User: The target is a MarR family transcriptional regulator from Limosilactobacillus, and the binder is an antibody Fv.

Target sequence: MKSKRLPTQDYIGPQIKTLSILIEKKMNAQLVANGINLTGTQISILAFLYDHQKTVTQKEIELKFKISHPTVREIIRRLVALNVVETTTSDQDRRQILLMLSTQGQKFMKENLKIIQDPAKKMESRLRDNIRESDYEIFQQVLHQMINNLQ

Starting Fv: VH: EVQLVESGGGLVQPGGSLRLSCAASGFTVSSFWMNWVRQAPGKGLEWVGEIGSSLGDGTTHYAESVKGRFTISRDDSKNSLYLQMNSLKTEDTAVYYCARGNYSLITYDEEDVYKAPWGQGTTVTVSS VL: DIVMTQTPLSLSVTPGQPASISCKSSQSFKGKSASRFVNWVLQKPGQSPQRLIYEVSFRASGVPDRFSGSGSGTDFTLKISRVEAEDVGVYYCMQTALLTTFGQGTKLEIK

Computed backbone of the complex, before any changes:
């Protein structure tokens, strides 16, 4: 007797969700293995602040990472509690939350650049295993279009 | 050696267009925020705009004086930065520099992060 | 936009003597770490600009230790403990906390 597959199991949505979960789990495990007790999302936000070289609004984080306002607020609160992010309000618009790396957050990023970058590079390389470059390029185009369709 | 070389400057009439190029060597241009800065004759430095690294998804920002007229772009295959200048005005007369941002997640060498090179500049003259 | 105001705009110094350049921002850089977005740039005669000081007080690679930066809030200072002939040029403060802006520049000359 063969097990039945649900008809939606082959749809792209569930498959993308499975891939996303696998990526997240492997990234977090690699960060922990290197002594970094931050999630991949937390690291991504710190990396964005480090790369940006200026203050960043909470709205910019929401748009960049496609994360809801309440979720970003919770992530920021945790990063402030860890003393790696500072927040302030704009003199011109007190509803606008401005973010920056704290001194400790800046030092953490400078000291851990390689450790932070290596898991991401290894993940990207691993995702490309046994995939022709032409196929990967087409997949990137298709993925970009699917993202745009839902915006 | 880390180097930036600008080109494409010249004489143009008001209302005209020019495209400036900035060729990078010794580093990957998409790994850094890149800037255009100009200097009018006998004047100080004025920031023109920026384009984000690949982490920043190539986001651009512009000074108010050039917004809507200038466009910054990057061609990763040529490791080059561009400034498209339209509707030029006499006050756009300047030497134009490209400059690399201070930080990158791609480089591990702290000395390389702090070098932040500038190009030699290319001259744009907007005159009747 | 944040306006960066330098004083003096011109400075003539006898070799071996100290020099000091002030830079004031139109807005306070709020937050303990926000001052790190203030930098200093030097443009020597006939040359492209070069970074001199980053994050308020850190010297760029190859910059002699006679250069020092300090400041917080709205007030930032560049000091040269003993001016040498090679220090001639125009000094700019700048900020990147918001859209990048430069001060007017301070021309340093030798008497």
């Amino acid at each position: 007797m063969k097990s039945k597959r649900l008809p939606t199991q082959d749809y792209i949505g569930p498959q993308i969700k499975t891939l996303s979960i696998l990526i997240e789990k492997k990234m977090n495990a690699q960060l922990v293995a290197n002594g970094i007790n931050l999630t991949g999302t937390q690291i991504s936000i710190l990396a964005f602040l480090y790369d940006h070289q200026k203050t960043v609004t909470q709205k910019e984080i929401e748009l960049k990472f496609k994360i809801s306002h309440p979720t970003v607020r919770e992530i920021i609160r945790r990063l402030v509690a860890l003393n790696v992010v500072e927040t302030t309000t704009s003199d011109q618009d007190r509803r606008q939350i401005l973010l920056m790396l704290s001194t400790q957050g800046q030092k953490f990023m400078k000291e851990n650049l390689k450790i932070i970058q290596d898991p991401a590079k290894k993940m990207e390389s691993r995702l490309r295993d046994n995939i022709r470059e032409s196929d990967y390029e087409i997949f990137q185009q298709v993925l970009h279009q699917m993202i745009n369709n839902l915006q | 050696e880390v180097q930036l070389v600008e080109s494409g400057g010249g004489l143009v009439q008001p209302g005209g267009s020019l495209r400036l190029s900035c060729a990078a060597s010794g580093f990957t241009v998409s790994s850094f925020w890149m800037n255009w800065v100009r200097q009018a004759p006998g004047k100080g430095l004025e920031w023109v705009g920026e384009i984000g690294s690949s982490l920043g998804d190539g986001t651009t920002h512009y000074a108010e004086s050039v917004k809507g007229r200038f466009t910054i772009s990057r061609d990763d295959s040529k490791n080059s930065l561009y400034l498209q200048m339209n509707s030029l005005k006499t006050e756009d007369t300047a030497v134009y520099y490209c400059a690399r941002g201070n930080y990158s997640l791609i480089t591990y060498d702290e000395e390389d992060v702090y070098k932040a090179p500038w190009g030699q500049g290319t001259t744009v003259t907007v005159s009747s | 936009d944040i306006v960066m105001t330098q004083t003096p705009l011109s400075l003539s110094v006898t070799p071996g003597q100290p020099a000091s350049i002030s830079c004031k921002s139109s807005q306070s850089f709020k937050g303990k770490s926000a001052s790190r977005f203030v930098n200093w740039v030097l443009q020597k005669p006939g040359q492209s600009p070069q970074r001199l000081i980053y994050e308020v007080s850190f010297r760029a690679s190859g910059v002699p230790d006679r250069f020092s930066g300090s400041g917080s809030g709205t007030d930032f200072t560049l000091k040269i403990s003993r001016v040498e002939a090679e220090d001639v040029g125009v000094y700019y403060c700048m900020q990147t906390a918001l859209l990048t802006t430069f001060g007017q520049g301070t021309k340093l000359e030798i008497k």

Where does the Fv sit?

Advisor: It covers helical stretches around Ala47 to His52 and Thr103 to Lys121, the loop from Gln53 to Thr55, and strand residues including Glu86 and Met100. All structures and effects on binding described here come from computational prediction, not laboratory measurement.

H: and L: mark the binder's heavy and light chains, and residues without a prefix belong to the target. Numbering runs sequentially along each chain.

User: Does alanine in place of H:Trp33, with glutamine in place of H:Glu50, give better affinity than the starting design has? The tryptophan lies against Asp51 and His52 and hydrogen-bonds to Asp51, while the glutamate forms a salt bridge with Lys54.

Advisor: No, predicted affinity is poorer, and no reliable binding arrangement emerges. Alanine removes the ring and glutamine removes the charge, so either could be responsible.

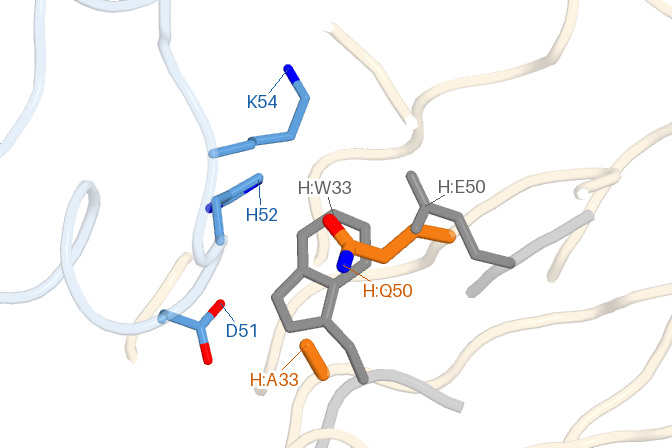
Alanine in place of H:Trp33 and glutamine in place of H:Glu50, with old side chains gray, new ones orange, and target residues Asp51, His52 and Lys54 blue. Only one of the repeated predictions is pictured each time, with dashes for its possible hydrogen bonds; the description keeps to bonds found in a majority of the models.

User: H:Gly101 in CDR-H3 only grazes Gln53. Is leucine in its place tolerated without loss of affinity?

Advisor: No, affinity is predicted to drop. The Fv's placement is uncertain, but the loop may need glycine's small size or backbone freedom here.

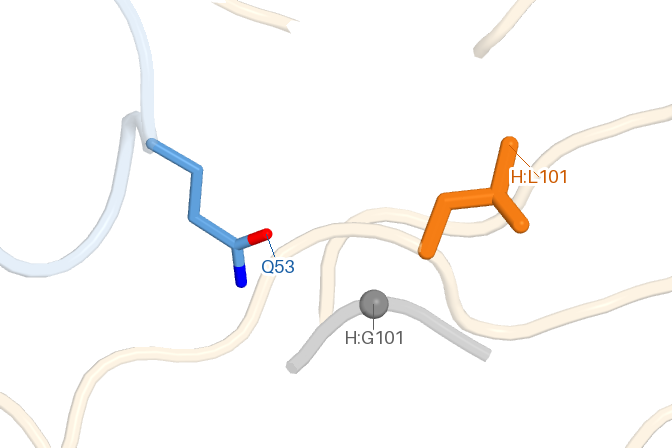
Leucine in place of H:Gly101 near Gln53, overlaid on the earlier design's pose.

User: If we put leucine in place of H:Thr107, a CDR-H3 residue that brushes Gln117, do we lose affinity?

Advisor: No, computed affinity is kept. Leucine makes similarly faint contact with Gln117, which suggests a peripheral position, although H:Trp33 loses its hydrogen bond to the Asp51 backbone. The starting design remains the current lead.

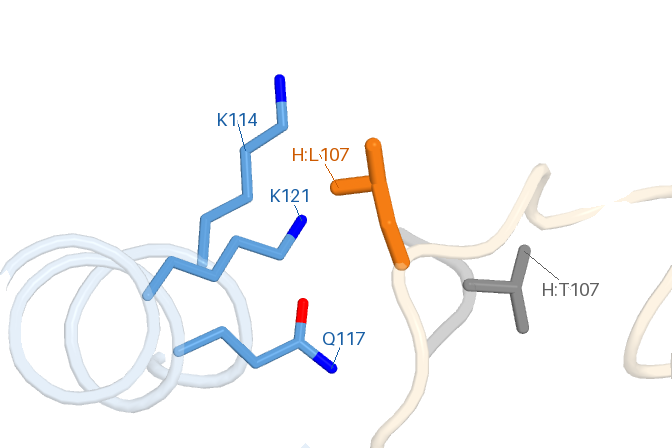
Leucine in place of H:Thr107, with Lys114, Gln117 and Lys121.

User: What's the likely effect of glutamine in place of H:Trp33 plus glutamate in place of L:Lys30? The tryptophan contacts Asp51 and His52, and the lysine rests on Thr88 and pairs with Asp91.

Advisor: Likely a loss in predicted binding, with no dependable picture of the new contacts. Glutamine lacks the broad aromatic face, and glutamate could repel Asp91, but their effects cannot be separated.

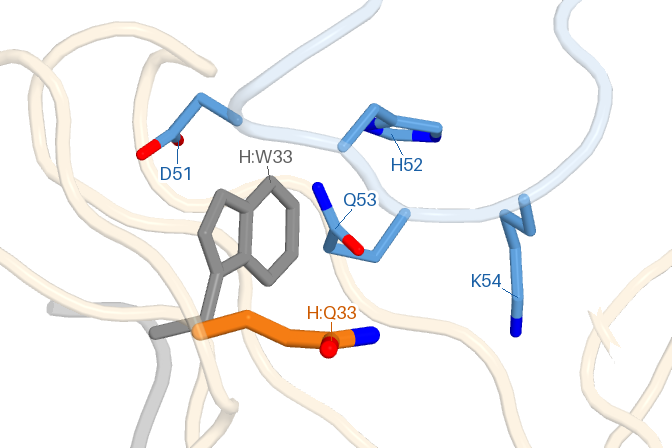
Glutamine in place of H:Trp33, with Asp51, His52, Gln53 and Lys54.

User: L:Thr96 in CDR-L3 hydrogen-bonds to the Gln53 backbone. Does glutamate in its place reduce binding?

Advisor: Yes, it reduces modelled binding, and the complex is too uncertain to read. Glutamate is longer and cannot normally donate a hydrogen bond as threonine does, so it may suit this backbone poorly.

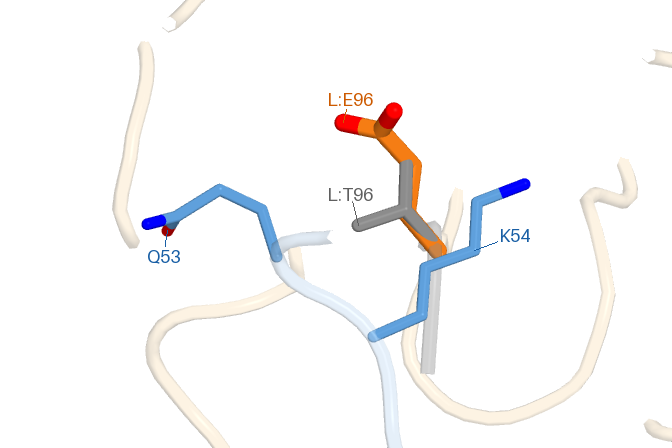
Glutamate in place of L:Thr96, beside Gln53 and Lys54.

User: Its neighbour L:Ala97 hydrogen-bonds to Thr55 through its own backbone. How would you characterise the impact of serine in its place on the bound state?

Advisor: The predicted stability is essentially unaltered. Serine keeps the bonds to Thr55, probably because they need no particular side chain. The bonds from H:Trp33 to the Asp51 backbone and L:Thr96 to the Gln53 backbone disappear without evident cost. The substitution is not carried forward.

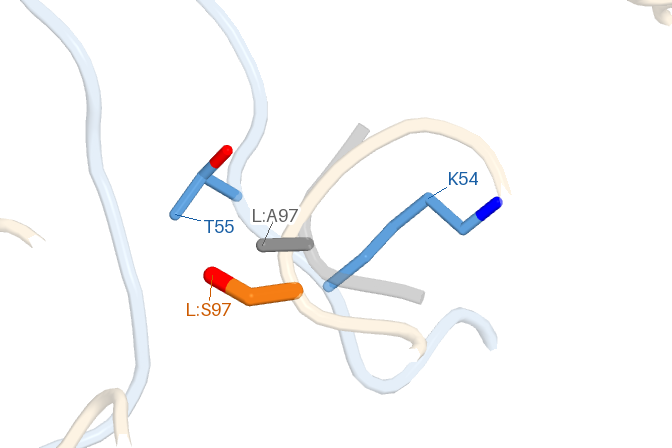
Serine in place of L:Ala97, beside Lys54 and Thr55.

User: L:Ser33 in CDR-L1 hydrogen-bonds to Glu86 and Thr103 and nestles against Ser102. Does tyrosine in its place give better affinity than the current lead has?

Advisor: No, poorer affinity is expected, and the Fv has no well-defined placement. Tyrosine carries its hydroxyl at the end of a bulky ring, probably too far out to reproduce serine's bonds.

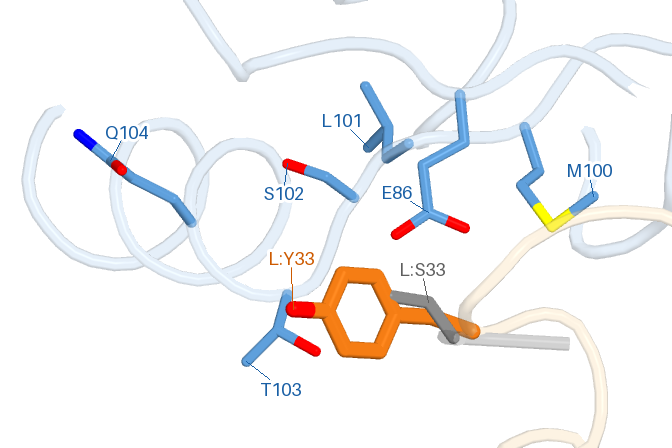
Tyrosine in place of L:Ser33, overlaid on the earlier design's pose near Glu86, Ser102 and Thr103.

User: H:Leu55 in CDR-H2 sits against Ala47, Phe48 and Asp51, and its backbone hydrogen-bonds to Lys64. Is phenylalanine in its place tolerated?

Advisor: Yes, and predicted affinity even improves. Phenylalanine keeps those contacts, and H:Leu105 gains packing against Asp51. The larger, flat ring plausibly covers the nonpolar patch at Ala47 and Phe48 more fully. This design becomes the current lead.

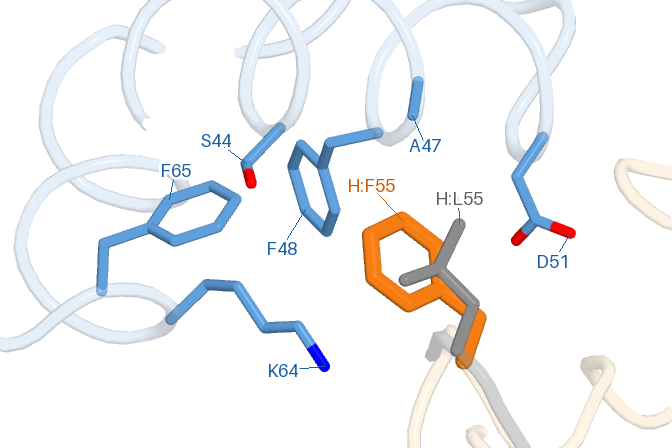
Phenylalanine in place of H:Leu55, with Ala47, Phe48, Asp51 and Lys64.

User: If we put tryptophan in place of L:Ser33, still bonded to Glu86 and Thr103, do we lose affinity?

Advisor: Yes, computed affinity falls sharply. There is no trustworthy pose to inspect, but as with tyrosine, a large ring probably disrupts this compact polar network.

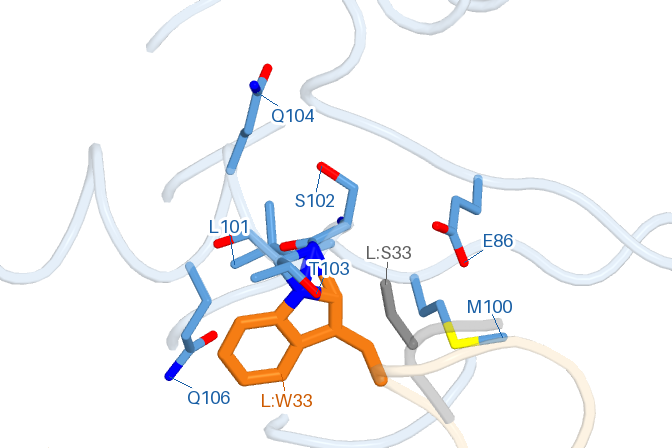
Tryptophan in place of L:Ser33, with Glu86, Met100, Ser102 and Thr103.

User: What's the likely effect of asparagine in place of L:Tyr54, a framework residue that just reaches Lys110?

Advisor: Likely no real change in predicted binding. Asparagine makes no lasting target contact, so the tyrosine's light touch seems dispensable. The current lead stays as it is.

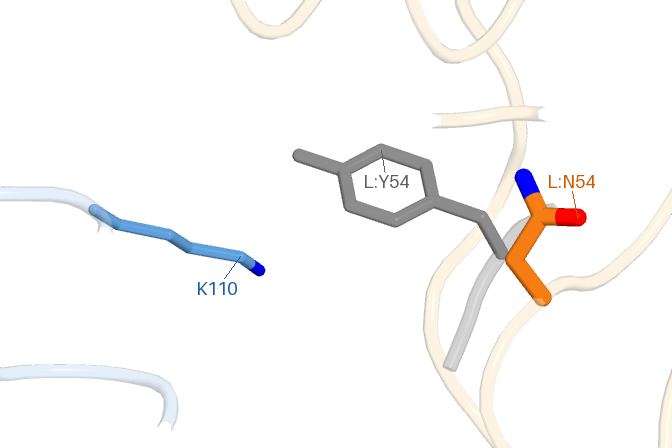
Asparagine in place of L:Tyr54, near Lys110.

User: Does glycine in place of H:Ser104, together with valine in place of L:Phe37, reduce binding? The serine skims Tyr50 and Leu113, and the phenylalanine presses against Gln53, Lys54 and Met100.

Advisor: Yes, it greatly reduces modelled binding, leaving the new contacts unresolved. Valine may be too short to span the target's loop and Met100, while glycine may loosen CDR-H3. Neither can be blamed alone.

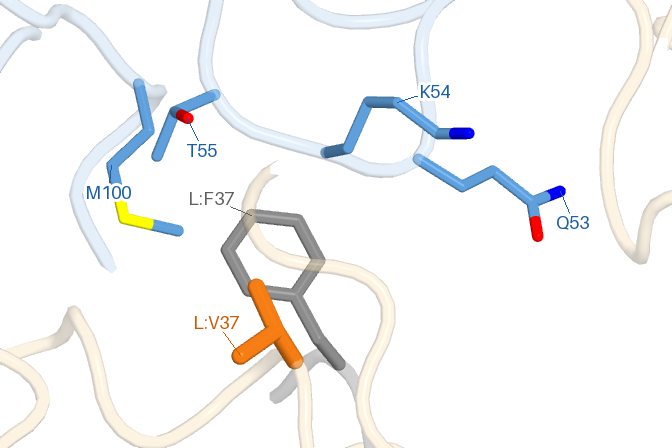
Valine in place of L:Phe37, with Gln53, Lys54, Thr55 and Met100.

User: How do glycine in place of H:Phe55 and tyrosine in place of L:Phe58 affect the bound state? The heavy-chain ring covers Ala47, Phe48 and Asp51, while the light-chain ring hardly meets Lys110.

Advisor: The bound state is predicted to be strongly destabilised, with no convincing pose. Stripping the side chain from H:Phe55 would leave the nonpolar patch uncovered, a plausible cause, though the tyrosine may also contribute.

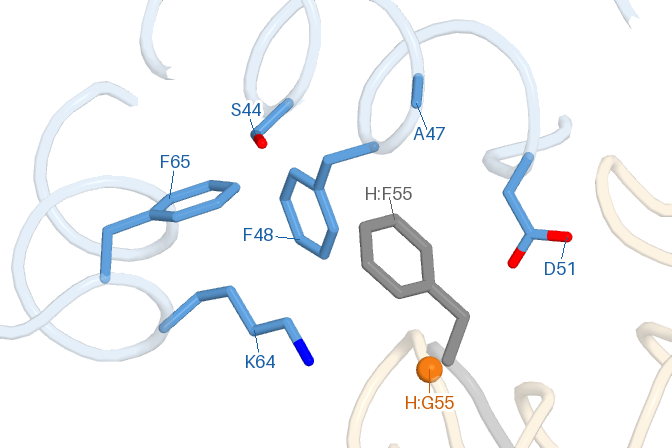
Glycine in place of H:Phe55, with Ala47, Phe48, Asp51 and Lys64.

User: In CDR-H3, H:Tyr103 leans on Tyr50 and Gln53, and H:Ile106 grazes Gln117. Does tryptophan in place of H:Tyr103, with tyrosine in place of H:Ile106, give better affinity than the current lead has?

Advisor: Yes, better predicted affinity. Tryptophan keeps the packing, extends it to Gln106 and hydrogen-bonds to the Tyr50 backbone, while its own backbone bonds to Gln53. The new tyrosine settles against Gln117. Both larger side chains appear to fit the surface more closely, so the credit goes to the pair, and both join the current lead.

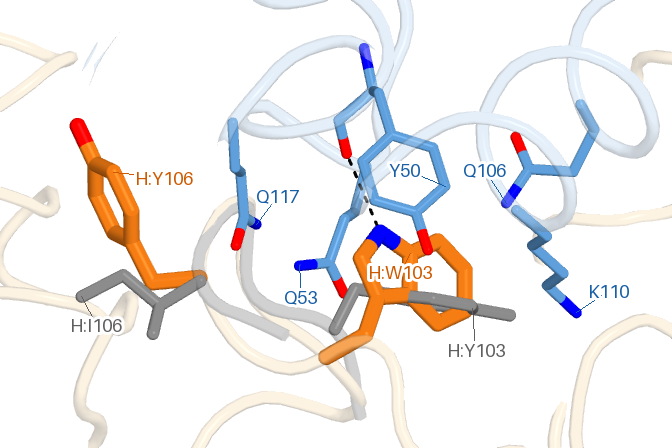
Tryptophan in place of H:Tyr103 and tyrosine in place of H:Ile106, with Tyr50, Gln53, Gln106 and Gln117.

User: On this background, is tryptophan in place of L:Ser33 tolerated? The serine still engages Glu86, Ser102 and Thr103.

Advisor: No, affinity is lost in the prediction. Tryptophan lies against Met100 and gives up serine's hydrogen bonds. Its neighbours lose contacts too: L:Lys30 its salt bridge with Asp91, L:Lys32 its backbone bond to Glu86, and L:Ala34 its packing against Met100. The bulky ring seems to displace this stretch of CDR-L1.

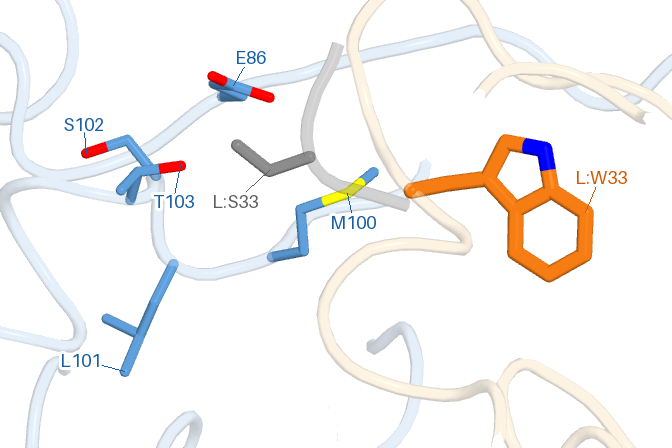
Tryptophan in place of L:Ser33, with Glu86 and Met100 through Thr103.

User: If we put asparagine in place of L:Val56, a CDR-L2 residue with no consistent target contact, do we lose affinity?

Advisor: No, we are predicted to gain it. Asparagine has no consistent contact either, so the contacts do not explain the gain. The substitution is carried into the current lead.

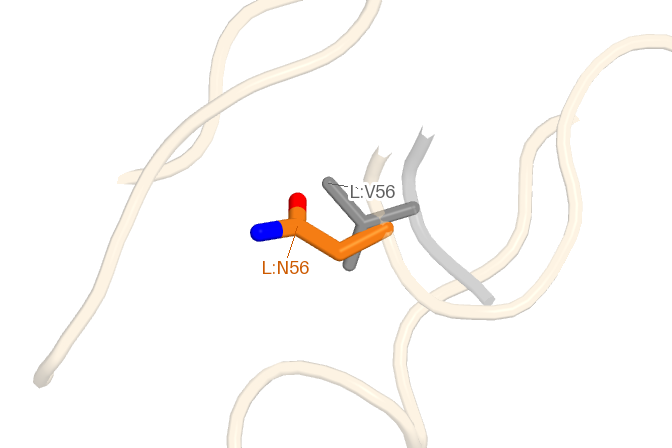
Asparagine in place of L:Val56, with no target residue close enough to draw.

User: What's the likely effect of leucine in place of H:Ser53, which hydrogen-bonds to Asp51 from CDR-H2?

Advisor: Likely a large loss in computed binding. Leucine touches Asp51, but its side chain cannot hydrogen-bond. H:Trp33 also loses its bond to the Asp51 side chain, and H:Phe55 its packing against Ala47 and Asp51. Leucine probably deprives the carboxylate of polar partners while crowding its neighbours.

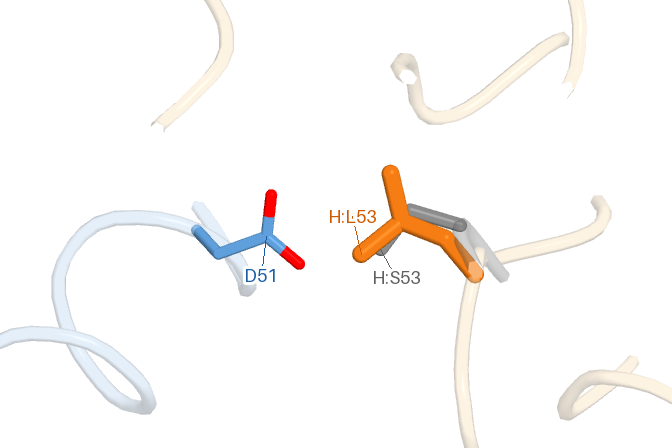
Leucine in place of H:Ser53, beside Asp51.

User: Does phenylalanine in place of H:Ser104, with tryptophan in place of H:Tyr106, reduce binding? The serine lightly contacts Tyr50 and Leu113, and the tyrosine rests on Gln117.

Advisor: Yes, it sharply reduces predicted binding. Phenylalanine only brushes Leu113 and Gln117, and the new tryptophan keeps the packing against Gln117. Meanwhile H:Trp103 loses its hydrogen bonds with Tyr50 and Gln53 and its contact with Gln106. Added bulk at either position, or both, may distort CDR-H3.

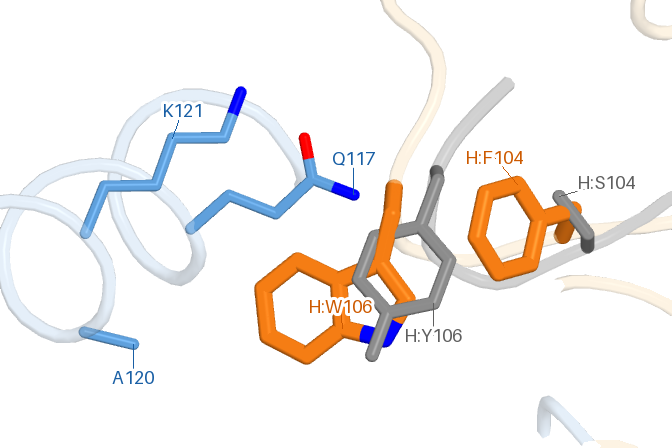
Tryptophan in place of H:Tyr106 and phenylalanine in place of H:Ser104, with Gln117, Ala120 and Lys121.

User: Which design is best overall?

Advisor: The one carrying phenylalanine in place of H:Leu55, tryptophan in place of H:Tyr103, tyrosine in place of H:Ile106 and asparagine in place of L:Val56. It is predicted to bind far better than the start, with moderate confidence in the modelled interface.

Its sequence: VH: EVQLVESGGGLVQPGGSLRLSCAASGFTVSSFWMNWVRQAPGKGLEWVGEIGSSFGDGTTHYAESVKGRFTISRDDSKNSLYLQMNSLKTEDTAVYYCARGNWSLYTYDEEDVYKAPWGQGTTVTVSS VL: DIVMTQTPLSLSVTPGQPASISCKSSQSFKGKSASRFVNWVLQKPGQSPQRLIYENSFRASGVPDRFSGSGSGTDFTLKISRVEAEDVGVYYCMQTALLTTFGQGTKLEIK

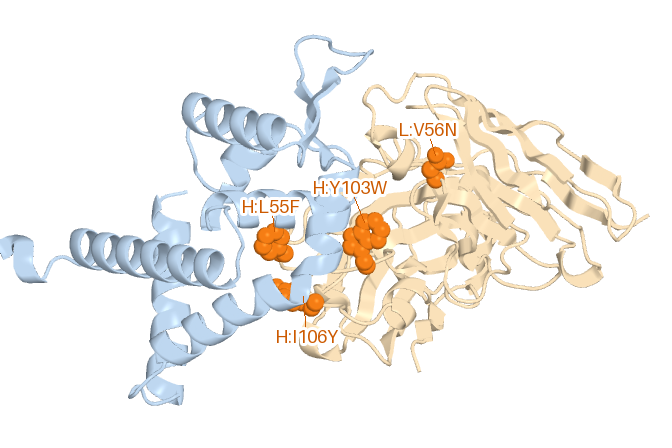
The whole final complex, with the target pale blue, the binder pale orange and side chains that differ from the start as orange spheres.

User: What does this target want from a binder?

Advisor: The predictions favor aromatic side chains against its helices: H:Phe55 over Ala47 and Phe48, and the pairing of H:Trp103 at Tyr50, Gln53 and Gln106 with H:Tyr106 at Gln117. H:Leu105 and H:Tyr108 add further packing. H:Trp33 and L:Phe37 also look worth keeping, though that evidence comes from paired substitutions.

They favor small hydroxyl side chains where close hydrogen bonds form: H:Ser53 at Asp51, L:Ser33 at Glu86 and Thr103, and L:Thr96 at the Gln53 backbone. The modelled interface also matches charges, with H:Glu50 opposite Lys54, H:Asp57 opposite Lys64, L:Lys30 opposite Asp91 and L:Glu55 opposite Lys110. L:Asn56 is preferred over valine for no visible reason.

They argue against bulky replacements for H:Ser53, H:Gly101 or L:Ser33, against glutamate in place of L:Thr96, and against enlarging H:Ser104 and H:Tyr106 together. Extra size appears to help where it extends packing and leaves the neighbouring hydrogen bonds intact.